# Editing a nanobody against a DUF1844 protein

The target is a DUF1844 domain-containing protein from a Planctomycetota bacterium.

Target sequence: MTDEEKTAADAPLPGGNFRLFVQKLGYQALISMGLLDNPITNERSSNLSHAESIIDDLRMLRDKTAGNLEKDEKEHIEKVVSDLQHHFVTLQQKAGSES

Starting nanobody, numbered sequentially: QVQLVESGGGLVQAGGSLRLSCAASGSISSILIYGWYRQAPGKQRDFLAVITSRGLTFYADSVKGRFTISRDNAKNTAYLQMNSLKVEDTAVYYCAAVDISDIGASYWGQGTQVTVSS

Predicted starting complex, target first:
Amino acid sequence: MTDEEKTAADAPLPGGNFRLFVQKLGYQALISMGLLDNPITNERSSNLSHAESIIDDLRMLRDKTAGNLEKDEKEHIEKVVSDLQHHFVTLQQKAGSES
Amino acid sequence: QVQLVESGGGLVQAGGSLRLSCAASGSISSILIYGWYRQAPGKQRDFLAVITSRGLTFYADSVKGRFTISRDNAKNTAYLQMNSLKVEDTAVYYCAAVDISDIGASYWGQGTQVTVSS
């Protein structure tokens, strides 16, 4: 018996494959906004058009899955879309006012 | 400019818990994100967790379910609750932040050592 078998910390996160995919896209959107380092290059760069495309994909995914999600899956993708859109608009306004 | 100071590191036995803090000070406008990273000797710095200003979080696979990032915007402080620690978690832990006044700049703390003994 190993110490890892005794901890709840190694339990799977709730939400299954749909939630994991939404989280992956959300993370990629933050990288494209220039808010996180790209984990492969260890560099930060901003591409707001690319970030917008990812957010659009998330909105499409939310709309196409409407009525077919568990409550936690629905709440999660709605939170992801809302938060990313907020930060995208903030960054877009900041970039526009500086140019 | 923004200064970040990490605290809460130390020596802990495997299976134990630690809570790291990252206090931001200086010329802060609005911190858009806090991130936690770690670096073991001779290795690249690894991403652990990020939290946005509205509370959206993302975690590296290696720490999902064990680590929890949070923030207190009134105190300009981020936290990393680390549970079920393993020897492999031994590293210097760094906090990073991006402030809206200078999106292109990343602010980093000095790091705090976490050592997990078997």
């Amino acid at each position: 018996m190993t110490d890892e078998e005794k901890t709840a910390a190694d339990a799977p996160l709730p939400g299954g494959n749909f939630r994991l995919f939404v989280q992956k896209l959300g993370y990629q959107a933050l990288i494209s906004m220039g808010l996180l380092d790209n984990p492969i290059t260890n560099e930060r760069s901003s591409n707001l058009s690319h970030a917008e495309s990812i957010i659009d994909d998330l909105r499409m995914l939310r709309d196409k899955t409407a009525g077919n999600l568990e409550k936690d899956e629905k709440e999660h993708i709605e939170k992801v879309v809302s938060d990313l859109q907020h930060h995208f608009v903030t960054l877009q306004q900041k970039a526009g006012s500086e140019s | 400019q923004v200064q970040l100071v990490e605290s809460g590191g130390g020596l802990v036995q495997a299976g134990g818990s630690l809570r790291l803090s990252c206090a931001a000070s200086g010329s802060i406008s609005s911190i858009l994100i806090y991130g936690w990273y770690r670096q073991a000797p001779g290795k690249q710095r690894d991403f652990l967790a990020v939290i946005t200003s509205r509370g959206l979080t993302f975690y590296a696979d290696s720490v999902k379910g064990r680590f929890t990032i949070s923030r207190d915007n009134a105190k300009n402080t981020a936290y990393l609750q680390m549970n079920s620690l393993k020897v492999e978690d031994t590293a210097v832990y760094y906090c990073a932040a991006v402030d809206i006044s200078d999106i292109g700049a990343s602010y980093w703390g000095q790091g705090t050592q976490v050592t997990v003994s078997s």

Nothing here was measured: all structures and effects on binding are computational predictions.

## Candidate 1

L to F at position 32 (CDR1) and F to W at position 58 (CDR2) made a much poorer predicted binder. F32 reached beyond target H87 to L35, T90 and L91, and W58 added a hydrogen bond to the target's Q23 backbone. But binder T52 and L56 lost contacts, suggesting that the extra bulk unsettled CDR2.

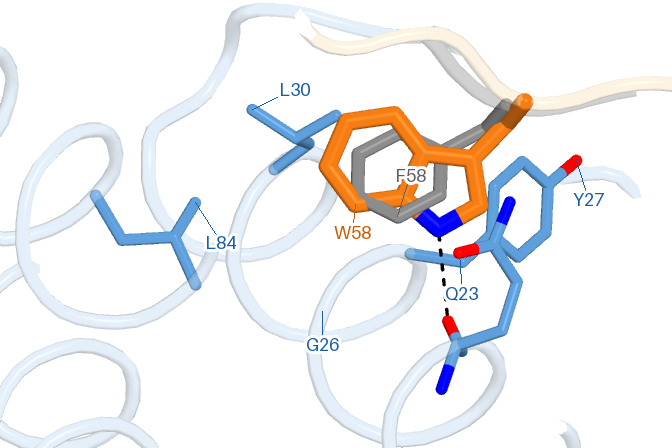
F to W at position 58 beside target Q23, Y27 and L30, with the old side chain gray, the new one orange and target residues blue. The close-ups each come from a single predicted structure, whose polar contacts are dashed; the discussion ignores those that don't recur across predictions.

## Candidate 2

With L to I at position 56 and F to K at position 58, predicted affinity decreased sharply. The model found no reliable pose. L56 had rested against target K79, V80, D83 and L84, and F58 against Q23, G26, Y27 and L30. A lysine may be ill suited to that partly greasy surface.

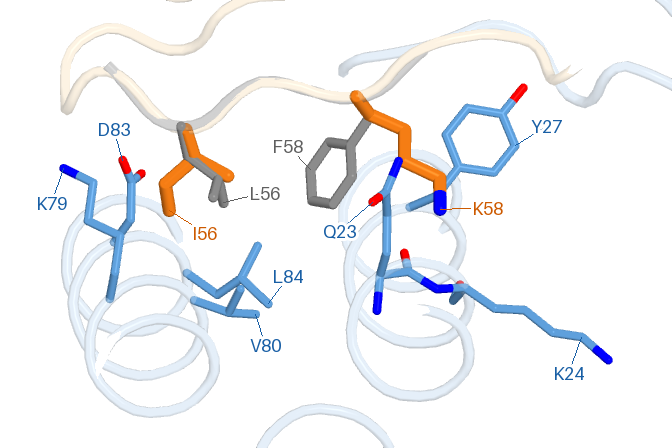
The edits at 56 and 58, laid onto the parent's pose near target Y27, V80 and L84.

## Candidate 3

R to H at position 54 (CDR2) and I to K at position 100 (CDR3) were predicted to be very harmful. H54 lacked the arginine's hydrogen bond to target H86 and its contact with H87, while K100 still touched target T90. The pose shifted, and binder L56 lost its backbone hydrogen bond to target D83.

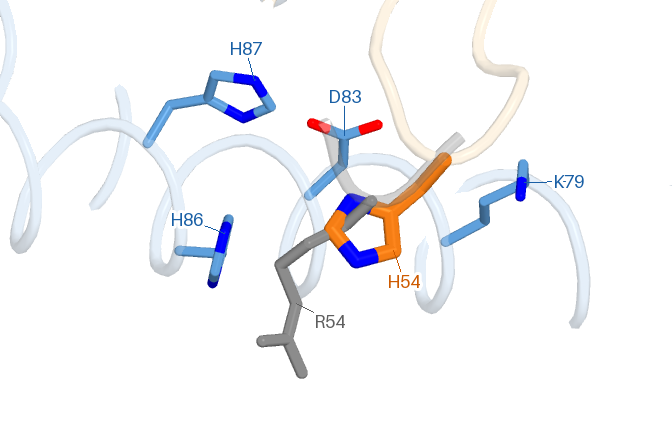
R to H at position 54, with target D83, H86 and H87.

## Candidate 4

I to W at position 33 (CDR1) and F to W at position 58 left the nanobody far less likely to bind, by the model. No dependable pose emerged. I33 had lain against target L35 and F58 against target Y27, and either site may lack room for tryptophan.

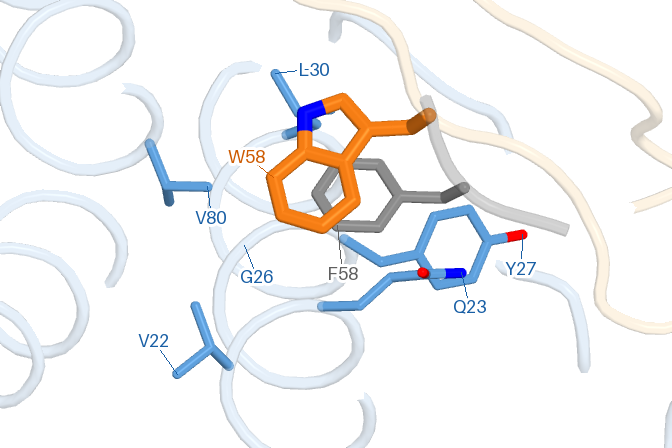
F to W at position 58, near target Q23, Y27 and L30.

## Candidate 5

L to Q at position 56 and Y to R at position 59 decreased predicted affinity. Q56 hydrogen-bonded to target H76 but gave up the leucine's contact with L84, perhaps a poor trade for hydrophobic packing. R59, like the tyrosine, only grazed target Q23.

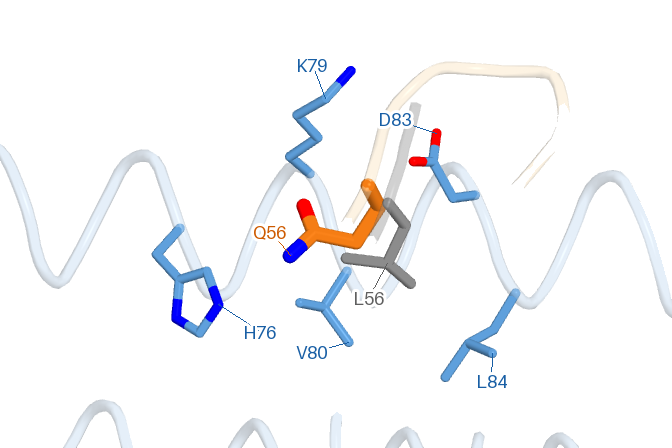
L to Q at position 56, with target H76, V80 and L84.

## Candidate 6

L to F at position 32, R to F at position 54 and G to R at position 104 (CDR3) gave a far poorer predicted binder. F32 again spread across the target, and R104's backbone bonded to target R44. However, F54 could not hydrogen-bond to target H86, and binder T52 lost its hydrogen bond to target D83. Those polar losses may have outweighed the new packing.

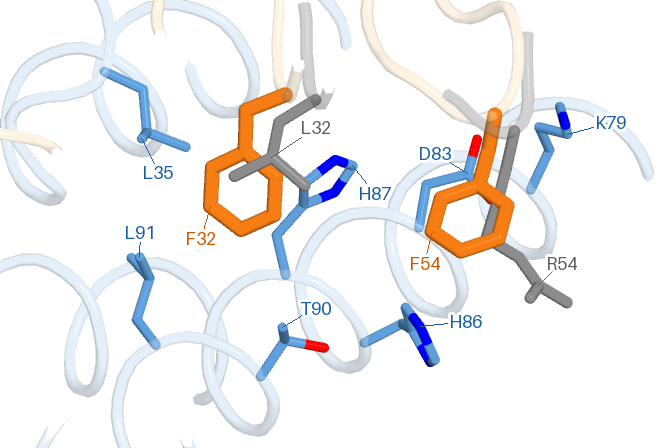
The edits at 32 and 54, with target L35, D83, H86 and H87.

## Candidate 7

I to V at position 33, S to D at position 101 and I to T at position 103 increased predicted affinity, and this candidate became the parent. V33 kept its contact with target L35, and T103 kept those with target R44 and L91. Where serine had only brushed target K94, D101 formed a salt bridge. That charge pairing is a plausible source of the gain, though it was not tested alone.

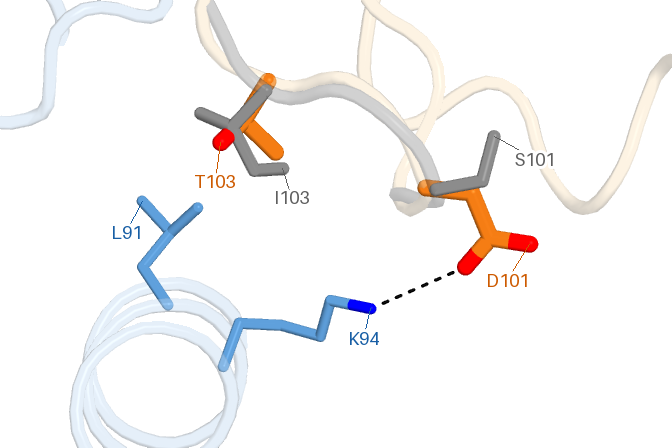
The CDR3 edits at 101 and 103, with target L91 and K94.

## Candidate 8

V to Q at position 33 and S to Y at position 106 were predicted to do considerable harm. Q33 added a hydrogen bond to the target's L35 backbone, but Y106 merely leaned on target R44, to which serine had hydrogen-bonded. In CDR2, S53 also lost its hydrogen bond to target H87.

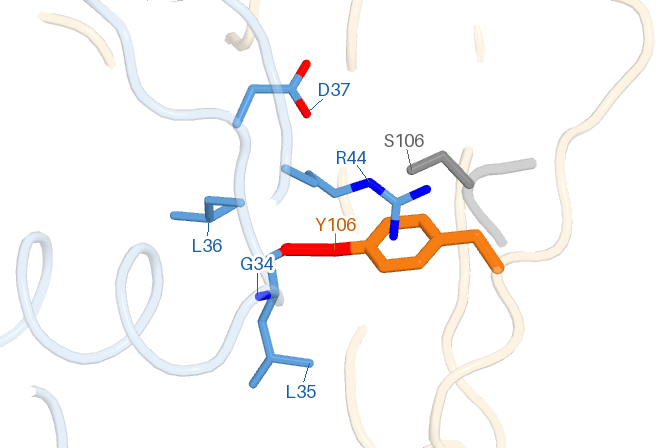
S to Y at position 106, near target L35, D37 and R44.

## Candidate 9

After S to R at position 53, F to L at position 58 and S to I at position 106, predicted affinity fell steeply. The model could not place the nanobody reliably. The serines had hydrogen-bonded to target H87 and R44, respectively, so losing their small hydroxyl side chains may have contributed.

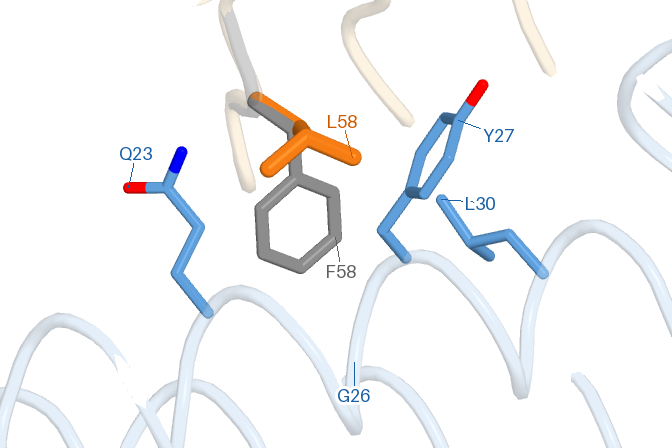
F to L at position 58, laid onto the parent's pose near target Y27 and L30.

## Candidate 10

F to R at position 58 and Y to V at position 59 produced a much poorer predicted binder. Of the phenylalanine's partners, R58 retained only target Y27. V59 had no steady contact, whereas this parent's Y59 had bonded through its backbone to target Q23. As in candidate 2, a positive charge at 58 may have been unwelcome.

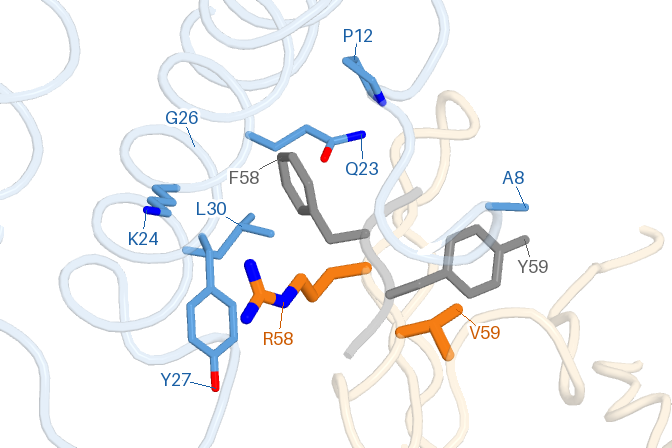
The edits at 58 and 59, with target Q23, Y27 and L30.

## Candidate 11

I to V at position 28 (CDR1) and G to R at position 104 were predicted to be helpful, and both were carried forward. The contacts do little to explain why. Position 28 made no lasting contact before or after, and R104, like the glycine, only skimmed target R44. Binder K64 gained a hydrogen bond to target Q23, while binder S106 lost its bond to target R44.

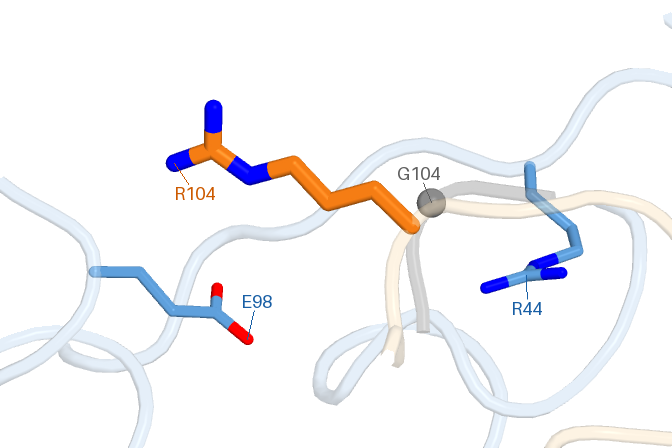
G to R at position 104, near target R44 and E98.

## Candidate 12

T to L at position 103 and R to W at position 104 made binding less likely, by the model. L103 added contact with target K94, and W104 settled against target G34, R44, S45 and S46. Meanwhile, binder L100's predecessor I100 lost its backbone bond to target K94, and framework W108 left target D37. The bulkier loop may have fitted less well overall.

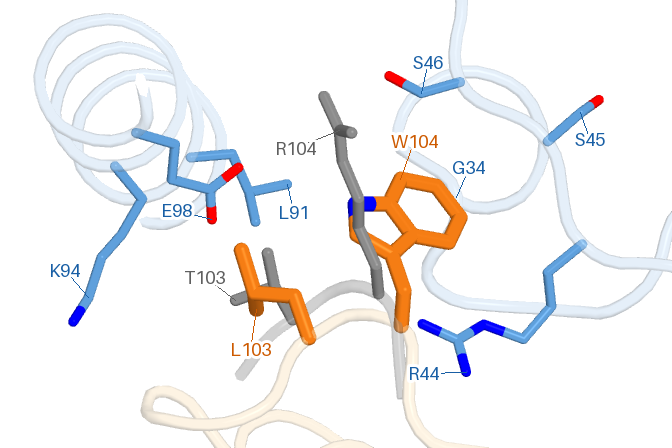
The edits at 103 and 104, with target R44, S46, L91 and K94.

## Candidate 13

L to I at position 32, G to Y at position 55 and L to K at position 56 greatly decreased predicted affinity. No trustworthy pose was found. G55 had sat close to target K79 and D83, where a ring might not fit, and K56 would bring a charge toward hydrophobic target V80 and L84.

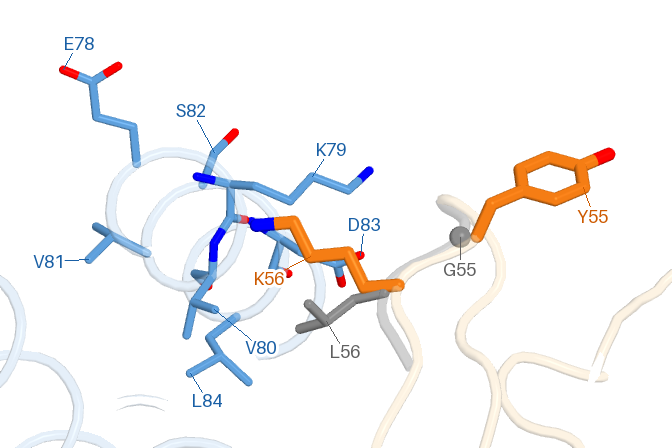
The edits at 55 and 56, laid onto the parent's pose near target K79, V80 and D83.

## Candidate 14

L to V at position 56, F to V at position 58 and R to S at position 104 yielded a poorer predicted binder. V56 lost contact with target L84 and the backbone bond to D83, and V58 reached only target Q23 and Y27. S104 gained a backbone bond to target R44, but framework R45 lost its salt bridge with target D37.

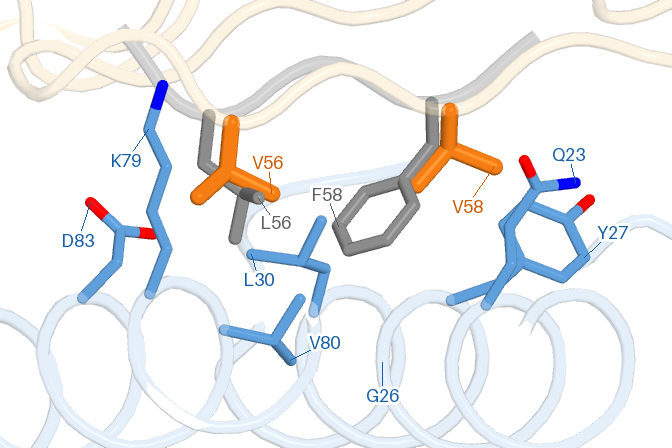
The valines introduced at 56 and 58, with target Q23, Y27, V80 and D83.

## Candidate 15

With F to V at position 58 and I to L at position 100, predicted affinity increased, making this the new parent. V58 again gave up target G26 and L30, and L100 left target T90 while keeping the backbone bond to K94. Binder D101 gained its own backbone bond to target K94, and binder K64 met target L20. Valine at 58 was thus compatible with a gain, suggesting that candidate 14 suffered from its other edits.

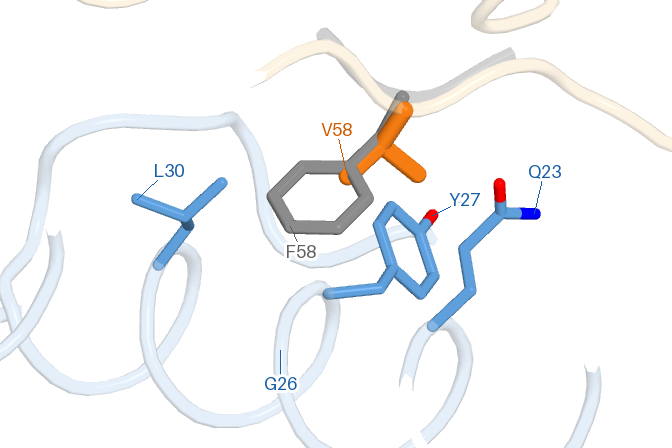
F to V at position 58, with target Q23, G26, Y27 and L30.

## Candidate 16

V to D at position 33, L to Y at position 56 and Y to H at position 59 were predicted to be severely harmful. The model settled on no convincing pose. D33 put a charge where valine had touched target L35, and Y56 may have been too large for the site beside target V80 and L84.

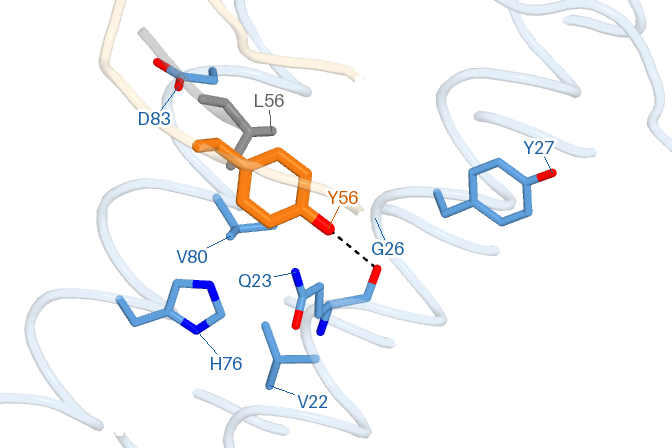
L to Y at position 56, near target H76, V80 and D83.

## Candidate 17

L to F at position 32, G to E at position 55 and R to W at position 104 made the nanobody much less likely to bind, by the model. F32 and E55 kept their predecessors' partners, and W104 engaged target R44 and L91. Despite new salt bridges elsewhere, the shifted pose broke hydrogen bonds from binder T52 to target D83 and from binder Y37 to the target's D37 backbone.

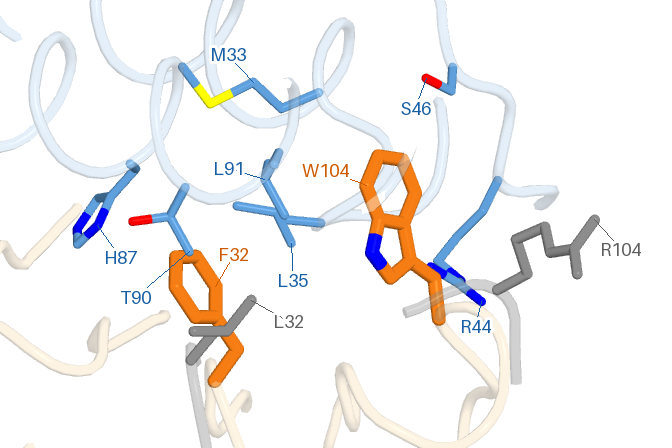
The edits at 32 and 104, with target L35, R44, H87 and L91.

## Candidate 18

R to Q at position 54 and Y to I at position 59 were predicted to be harmless but no better, so the parent stayed. Both residues kept their backbone hydrogen bonds, to target K79 and Q23 respectively. Q54 still touched target H86 and H87 but lacked the hydrogen bond to H86. That bond therefore seems dispensable, and alone is unlikely to explain candidates 3 and 6.

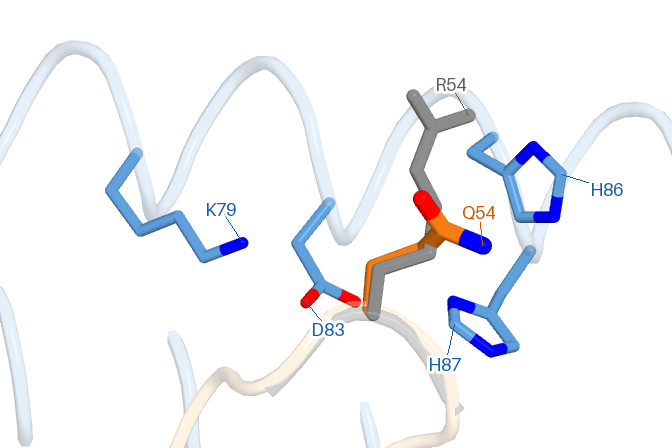
R to Q at position 54, with target K79, H86 and H87.

## Candidate 19

V to F at position 58, L to K at position 100 and D to K at position 101 lowered predicted affinity. F58 recovered target G26 and L30, and K100 touched target T90. K101, however, lost the aspartate's backbone bond to target K94. Placing lysines beside that lysine plausibly caused repulsion.

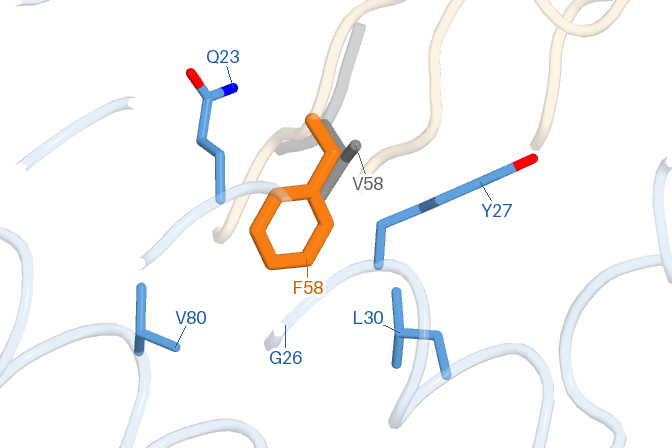
V to F at position 58, with target G26, Y27 and L30.

## The final design

Candidate 15 was the best overall, a far better predicted binder than the start, with a confidently modelled interface. It combined the edits of candidates 7, 11 and 15: V28, V33, V58, L100, D101, T103 and R104.

Final sequence: QVQLVESGGGLVQAGGSLRLSCAASGSVSSILVYGWYRQAPGKQRDFLAVITSRGLTVYADSVKGRFTISRDNAKNTAYLQMNSLKVEDTAVYYCAAVDLDDTRASYWGQGTQVTVSS

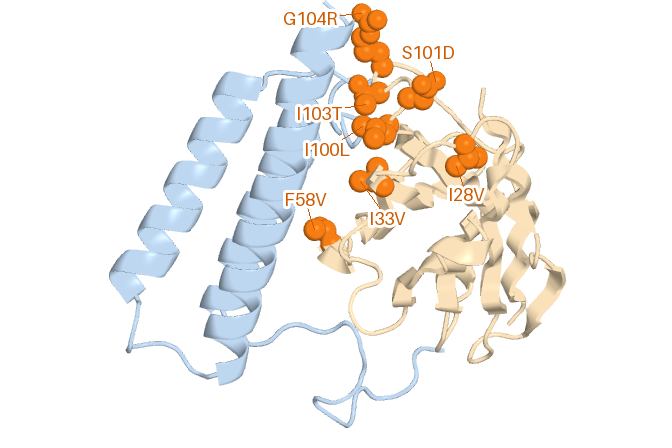
The final complex, with the target pale blue, the binder pale orange and side chains that differ from the start as orange spheres.

## What this target wants

The predictions favor preserving CDR2's hold on the target helix from K79 to H87. That means small hydroxyl side chains at binder 52 and 53, bonding to target D83 and H87, and leucine at 56 against target V80 and L84. Every candidate that replaced L56 fared worse, though always alongside other edits. Position 54 tolerated arginine or glutamine, and 58 worked with valine or phenylalanine against target Q23 and Y27.

Around the target's L35–D37 loop, the model favors modest hydrophobic side chains at binder 32, 33 and 50, with framework Y37, R45 and W108 engaging target D37. In CDR3, it favors backbone bonds to target R44 and K94, aspartate at 101 near K94, and threonine at 103, which finally hydrogen-bonded to target E98.

The predictions argue against larger aromatics at binder 32, 33 and 104, tryptophan or positive charge at 58, replacing G55, and lysines at 100 or 101. Since edits always came in groups, these preferences are inferences. Added bulk often made new local contacts, but repeatedly came with lost contacts elsewhere and a poorer predicted binder.